The target is a glutaredoxin from an unclassified Caudoviricetes virus.

Target sequence: MKGNIRIYGIENIATELAHALCDMAGVTPVKLLLNEHFKEETAIAIVDANYHETGYPIIFCGSKYLGGVDELRELLKNKC

Starting nanobody, numbered sequentially along the chain: QVQLQESGGGLVQAGGSLRLSCAASGYHLRVDVMGWYRQAPGKEREFVAAISRDLWTAYADSVKGRFTISRDNAKNTVYLQMNSLKPEDTAVYYCAASSGRRSYEQYWGQGTQVTVSS

A model of the two together, with the target as the first chain:
């Protein structure tokens, strides 16, 4: 699943959890950090387009918007 | 706007146990992920454990199997049960929480000291 999971994040506990859940599942996500790989305007556009409600992280599988940590975990769980 | 209050720290002998608690409060409280970091003297703050609103958990390798994170969503409270404590676990433990709806902030507690003596 390399390159399929993309995580738009910041340095916070929720982004940390998203990264850790991927590690536990043996999945290497694309880790994107605010002001290093994307700008706030990009995050605002993604939030608005998808009605994202949980702040960072914002998570995709390929082009498919997943949501936050709990949506990521559901994806990872179903592959077990 | 969100306040985090830790409790449960203290001095304990190696092999012992402690249970940390952290309660979140505030106006229009919406807490998503909660968890713990720790910082020993002269070291960088490190991740310990986190738990999502749907109760999915992750742990640092150094504490896996010894520490258990849990939460009570009705009380917006996270707990860290620390068993088989080692002197290396000595640190200030910080509660952290991500904001929920439309907030991009992380909130921090003031920290609670855990000291594990040989």
């Amino acid at each position: 699943m390399k390159g399929n999971i993309r995580i738009y994040g910041i340095e916070n506990i929720a982004t940390e959890l998203a990264h850790a859940l991927c590690d536990m599942a043996g999945v290497t996500p694309v880790k994107l950090l605010l002001n290093e790989h994307f700008k706030e305007e990009t995050a605002i556009a993604i939030v608005d387009a998808n009605y994202h409600e949980t702040g960072y992280p914002i998570i995709f599988c390929g082009s498919k918007y997943l949501g936050g940590v709990d949506e990521l975990r559901e994806l990872l769980k179903n592959k077990c | 706007q969100v306040q985090l209050q830790e409790s449960g720290g203290g001095l304990v002998q190696a092999g012992g146990s402690l249970r940390l608690s952290c309660a979140a409060s505030g106006y229009h409280l919406r807490v998503d992920v909660m968890g713990w970091y720790r910082q020993a003297p002269g070291k960088e703050r490190e991740f310990v454990a986190a738990i999502s609103r749907d109760l999915w958990t992750a742990y640092a390798d150094s504490v896996k199997g010894r520490f258990t994170i849990s939460r009570d969503n009705a009380k917006n409270t996270v707990y860290l049960q620390m068993n088989s404590l080692k002197p290396e676990d000595t640190a200030v433990y910080y509660c952290a929480a991500s904001s929920g709806r439309r907030s991009y902030e992380q909130y921090w507690g003031q920290g609670t000291q855990v000291t594990v003596s040989s």

All structures and outcomes here are model predictions, and experiments could show something different.

Round 1 made two changes to the nanobody, W56T in CDR2 and Q106N in CDR3. W56 had rested against the target's R73, while Q106 lay against target N12 and I13 and hydrogen-bonded to the I13 backbone. The variant ranked higher and became the working design. N106 preserved those contacts, and T56 kept R73, reached target L21 and hydrogen-bonded to target D70. A small hydroxyl-bearing residue may suit this partly charged spot, though neither change was tested alone.

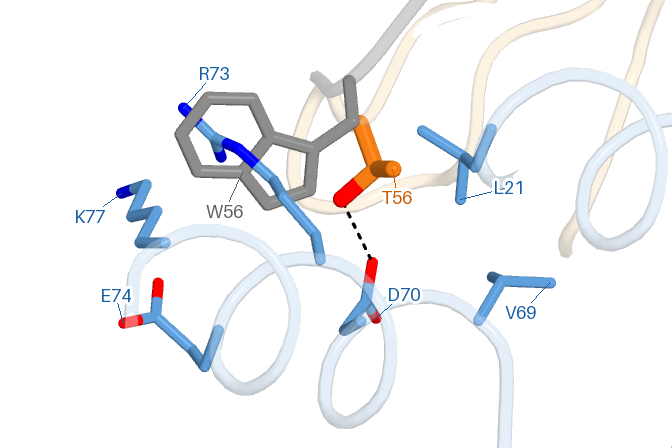
W56T near target L21, D70 and R73, with the old side chain gray, the new one orange and target residues blue. Only one of the repeated predictions is pictured each time, with dashes for its possible hydrogen bonds; the text goes by what most predictions agree on, which may be fewer bonds.

Round 2 tried V33L in CDR1 and I51F in CDR2. V33 had nestled against the target's helical I13, A14 and L17, and I51 only grazed L17. By the model, this version was far less likely to bind. No reliable pose emerged, so crowding from the larger side chains is only a guess.

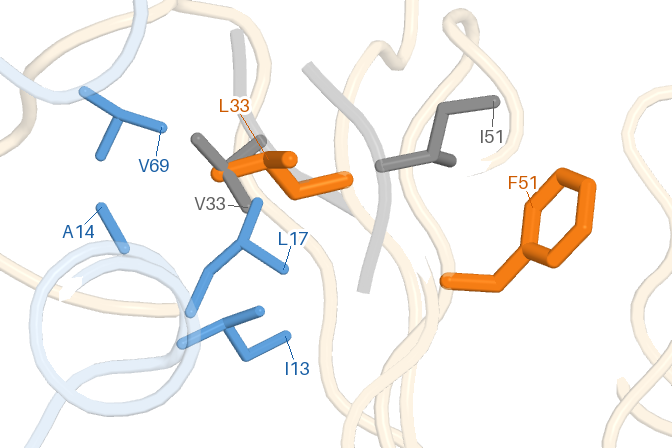
V33L and I51F near target I13, A14, L17 and V69.

In round 3, CDR3 received S98F and E105V. S98 had brushed target N12, I13 and A14, and E105 had brushed I10. The pair ranked far lower. F98 met target N12, A14, G55 and Y56, while V105 held no lasting contact. The added contacts do not explain the drop, though the ring may have been awkward to accommodate.

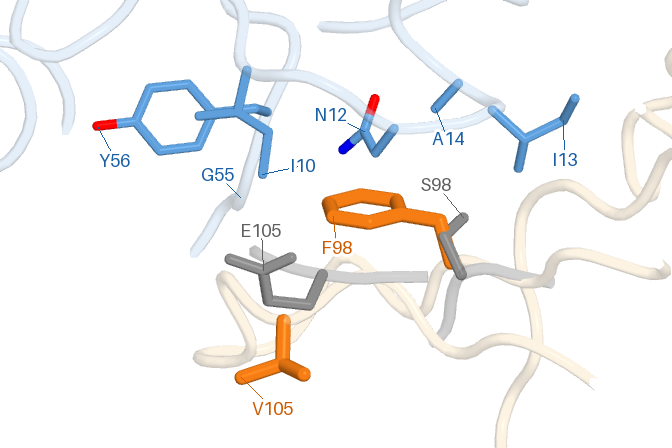
S98F and E105V near target I10, N12, A14 and Y56.

Round 4 combined S52D, Y59F and R101T. S52 had hydrogen-bonded to target D70; Y59 skimmed target A20 and M24, and R101 skimmed E53 and G55. The result was far inferior by the score. D52 touched target L17 and formed a salt bridge with R73, but the nanobody's 52 and 56 both lost their bonds to D70. Another negative charge near that acid was plausibly costly.

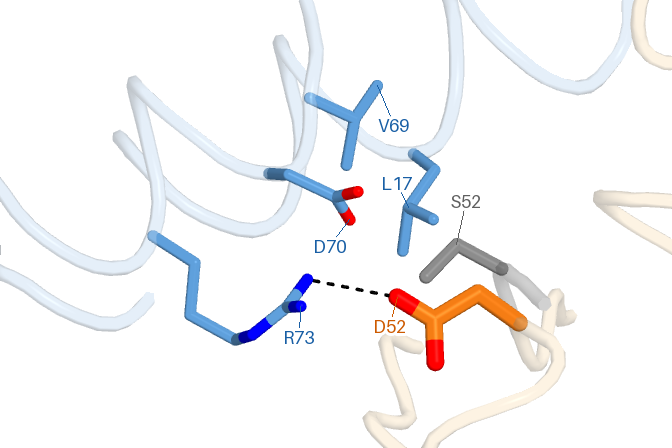
S52D among target L17, D70 and R73.

Round 5 changed CDR3 with S103T and Y104G. S103 had lightly touched target I10, G55 and Y56, and Y104 had leaned on Y56. This variant was more likely to bind, by the model, and became the working design. T103 took over the contact with Y56, and the backbone of G104 hydrogen-bonded to target N12. Glycine's flexibility may have let the loop settle closer.

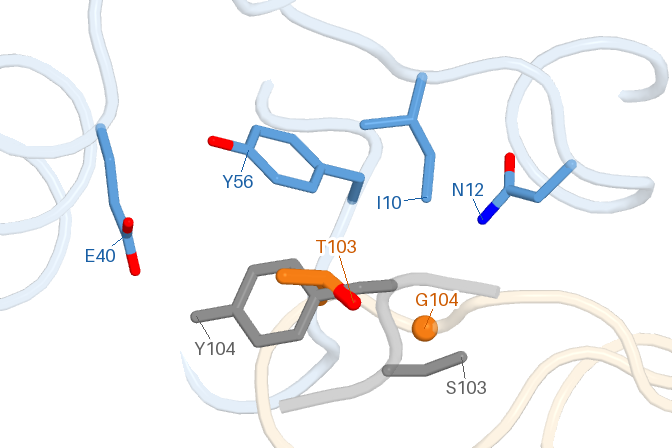
S103T and Y104G near target I10, N12 and Y56.

Round 6 paired V33L with A50F in CDR2. Both original residues had sat against target I13 and L17, with V33 also meeting A14. The design ranked far lower, and the model could not place it with confidence. Two larger side chains probably overfilled the space against the helix.

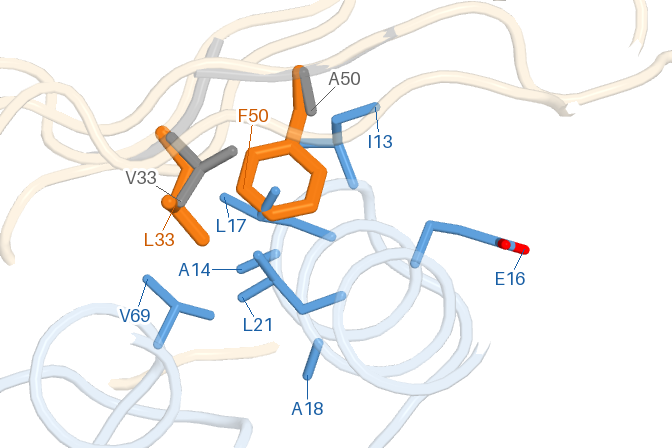
V33L and A50F, laid onto the earlier design's pose, near target I13, A14 and L17.

Y59F, S98A and G104R made up round 7. Y59 and S98 had made only glancing contacts, whereas G104 supplied the backbone bond to target N12. By the score, the variant was inferior. R104 reached target I10 and formed a salt bridge with E40, but the N12 bond disappeared, as did the contact between the nanobody's T103 and target Y56. The salt bridge may not have repaid those losses.

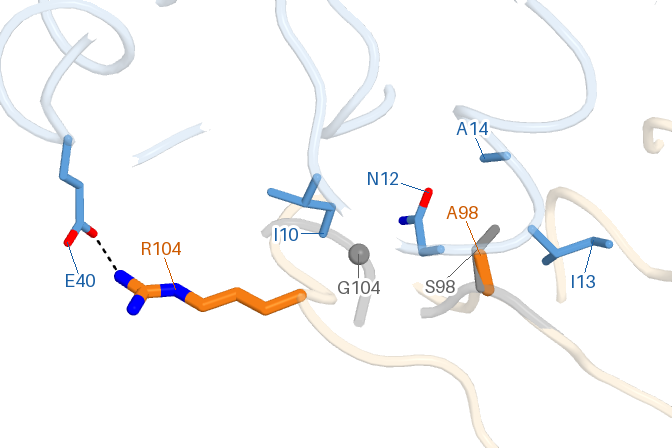
G104R and S98A near target I10, N12 and E40.

Round 8 introduced V33A, D54E and A58N. V33 had covered target I13, A14 and L17; D54 lay against D70 with a backbone bond to R73; A58 met A20 and L21. The model judged binding far less likely. E54 stayed beside D70, but A33 lost L17, N58 lost L21, and the nanobody's framework F47 slipped off I13 and A20. Thinner hydrophobic coverage is a likely cause.

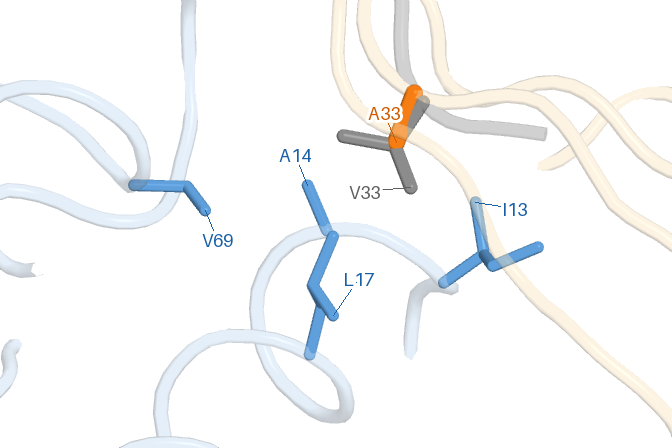
V33A beside target I13, A14 and L17.

Round 9 restored two starting residues with T56W and T103S. T56 had touched target L21 and hydrogen-bonded to D70 and R73, and T103 had rested on target Y56. The reversal ranked lower. W56 lay against D70 and R73 without those bonds, and S103 barely reached Y56. This supports the threonines as a pair, without separating their contributions.

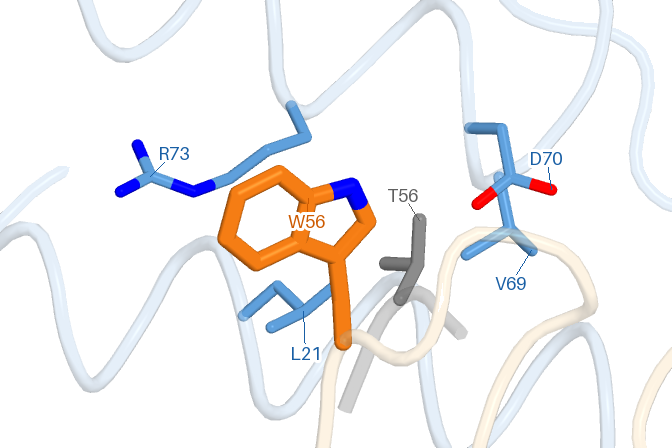
T56W near target L21, D70 and R73.

In round 10 the changes were T57S and N106D. T57 had grazed target L17 and L21, while N106 touched N12 and bonded to the I13 backbone. The ranking was essentially unchanged, so the working design stayed. D106 kept the same contacts, probably because aspartate, like asparagine, can accept a hydrogen bond at that reach.

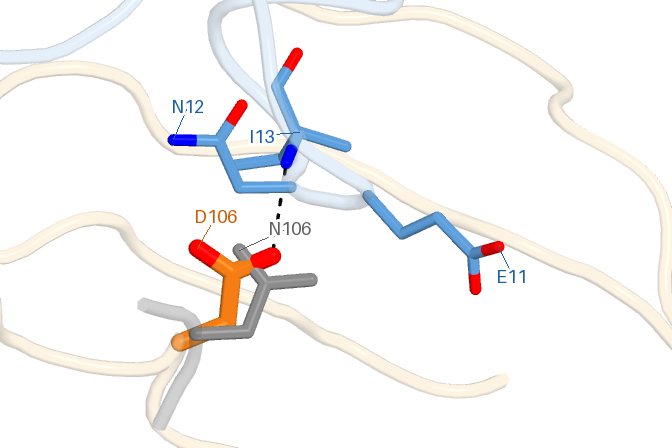
N106D beside target E11, N12 and I13.

Round 11 tested G35E and I51V, at positions that had just brushed target I13 and L17, respectively. The outcome was far inferior by the score, with no trustworthy pose to inspect. A charged side chain beside hydrophobic I13 could be hard to bury, but that remains an inference.

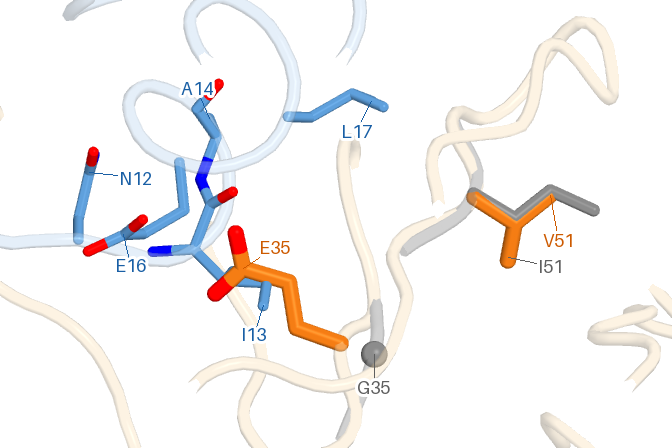
G35E and I51V, laid onto the earlier design's pose, near target I13 and L17.

Round 12 brought Y59W, T103W and G104R. Y59 had skimmed target A20 and M24, T103 touched Y56, and G104 bonded to N12. The variant ranked about level and was not kept. W59 settled on M24, while W103 found no stable partner. R104 again paired with target E40, but this time retained the N12 bond and touched Y56, perhaps explaining why it fared better than in round 7.

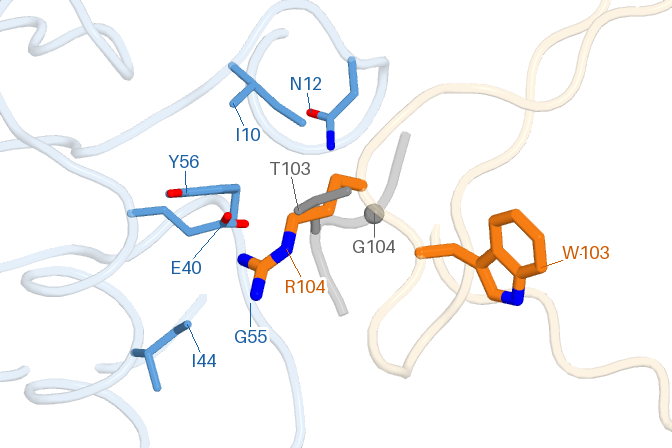
G104R and T103W near target N12, E40 and Y56.

Round 13 combined G35A, L55M and N106S. G35 and L55 had been at the fringes of target I13 and R73, respectively, and N106 lay against N12 and I13. This design was far less likely to bind, by the model. S106 kept the bond to the I13 backbone but lost the close packing, and M55 made no lasting contact. The nanobody's F47 and A50 also came off I13, suggesting a disturbed fit around it.

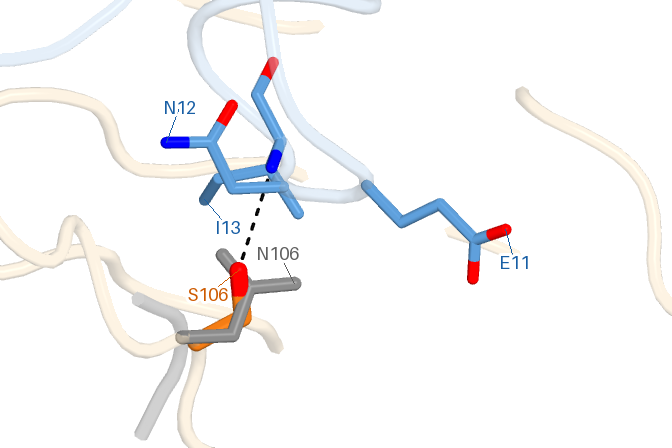
N106S beside target E11, N12 and I13.

Round 14 altered CDR1 with V33Y and M34S. V33 had contacted target I13, A14 and L17, while M34 hardly reached I13. The variant ranked far lower. Y33 kept valine's partners and added target V69, but the nanobody's S52 lost its bond to D70. The ring may have displaced neighboring contacts, or losing the usually inward-facing M34 may have unsettled the fold.

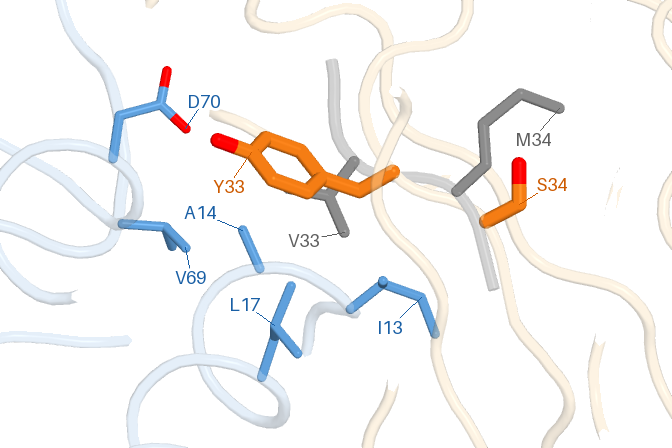
V33Y and M34S near target I13, L17, V69 and D70.

T103G and E105R followed in round 15. T103 had rested on target Y56, and E105 had grazed I10. By the score, the variant was neither superior nor inferior, and it was set aside. Both new residues made only faint contact, suggesting that this part of CDR3 tolerated losing a side chain and reversing a charge.

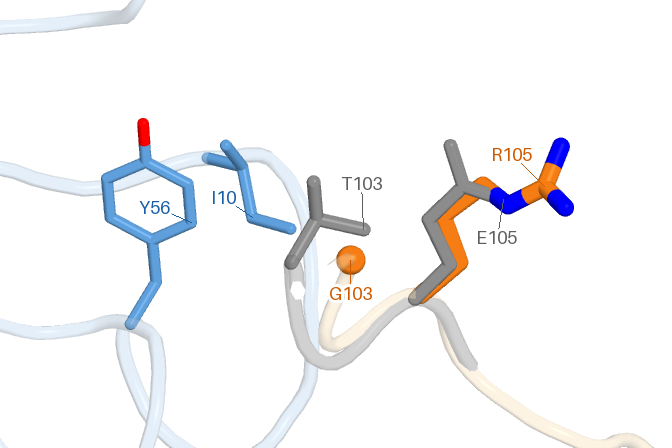
T103G and E105R near target I10 and Y56.

Round 16 made D54E, Y59F and R102G. D54 had sat against target D70, despite their like charges, with a backbone bond to R73. Y59 had skimmed target A20 and M24, and R102 had skimmed G55. The trio ranked higher and became the working design. E54 remained beside D70, F59 and G102 stayed peripheral, and the nanobody's framework Y37 gained a hydrogen bond to the target I13 backbone. The changed residues' own contacts do not explain the gain.

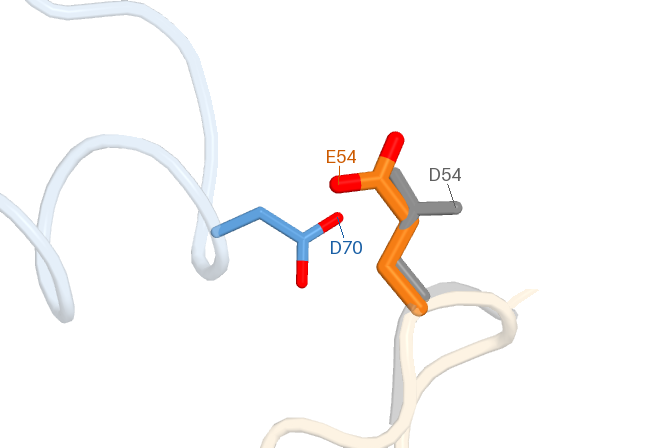
D54E beside target D70.

Round 17 tried A50L and E54D. A50 had fitted against target I13 and L17, and E54 against D70. The model rated this variant far less likely to bind. D54 kept the same partner and L50 added target E16, but the nanobody's Y37 lost its bond to I13, F47 left I13, and A58 left A20. Leucine may have wedged the surfaces apart.

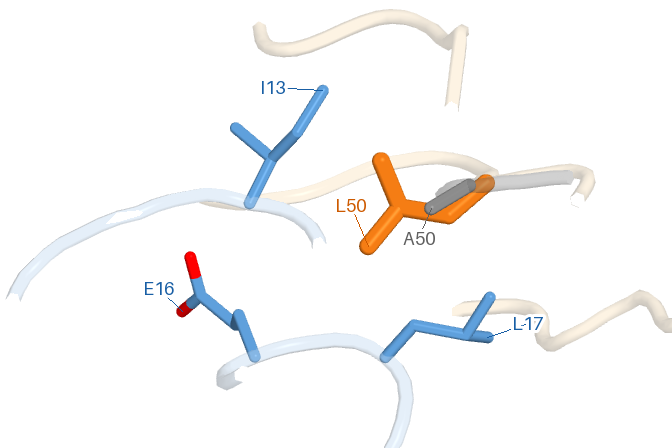
A50L against target I13, E16 and L17.

Round 18 made G102L and E105G, where the old residues had only brushed target G55 and I10, respectively. The ranking hardly moved, and the changes were dropped. L102 reached target A43, I44, V47, G55 and Y56, but the nanobody's T103 lost its hold on Y56 and F47 left I13. The gains and losses may have cancelled.

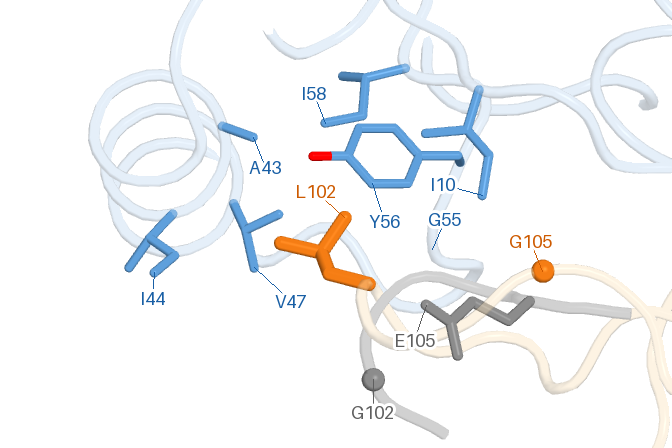
G102L and E105G near target I44, V47 and Y56, with the old binder laid onto the new pose.

The best design overall came from round 16 and carried D54E, T56 in place of W56, Y59F, R102G, S103T, Y104G and Q106N. It ranked far higher than the start, with a confidently predicted interface.

Final sequence: QVQLQESGGGLVQAGGSLRLSCAASGYHLRVDVMGWYRQAPGKEREFVAAISRELTTAFADSVKGRFTISRDNAKNTVYLQMNSLKPEDTAVYYCAASSGRGTGENYWGQGTQVTVSS

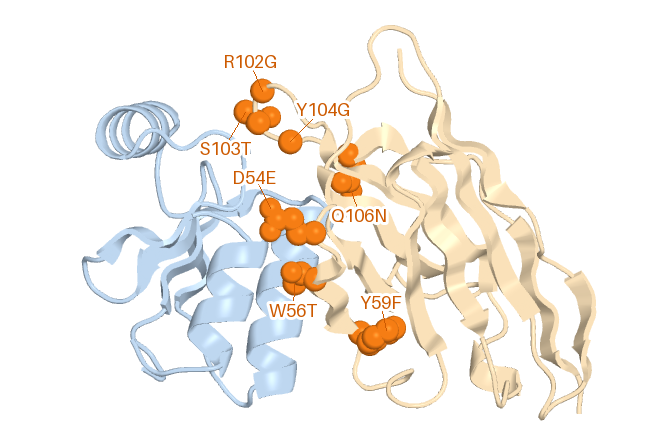
The whole final complex, with the target pale blue, the nanobody pale orange and side chains that differ from the start as orange spheres.

The predictions favor a close fit over the target's helical I13, A14, L17, A20 and L21. The nanobody supplies it with compact V33, A50 and A58, flanked by aromatic Y37 and F47. Every variant that altered 33, 35, 50 or 58 ranked far lower, although always with other changes present, so extra bulk, polarity or further trimming there is best avoided.

Beside target D70 and R73, the predictions favor small hydroxyl side chains at nanobody positions 52 and 56, over an acid at 52 or tryptophan at 56. In CDR3, they favor asparagine or aspartate at 106 to meet the target I13 backbone, with T103 and G104 a suitable but replaceable pair against target Y56 and N12. New salt bridges and larger side chains brought no predicted advantage when existing contacts were lost along the way.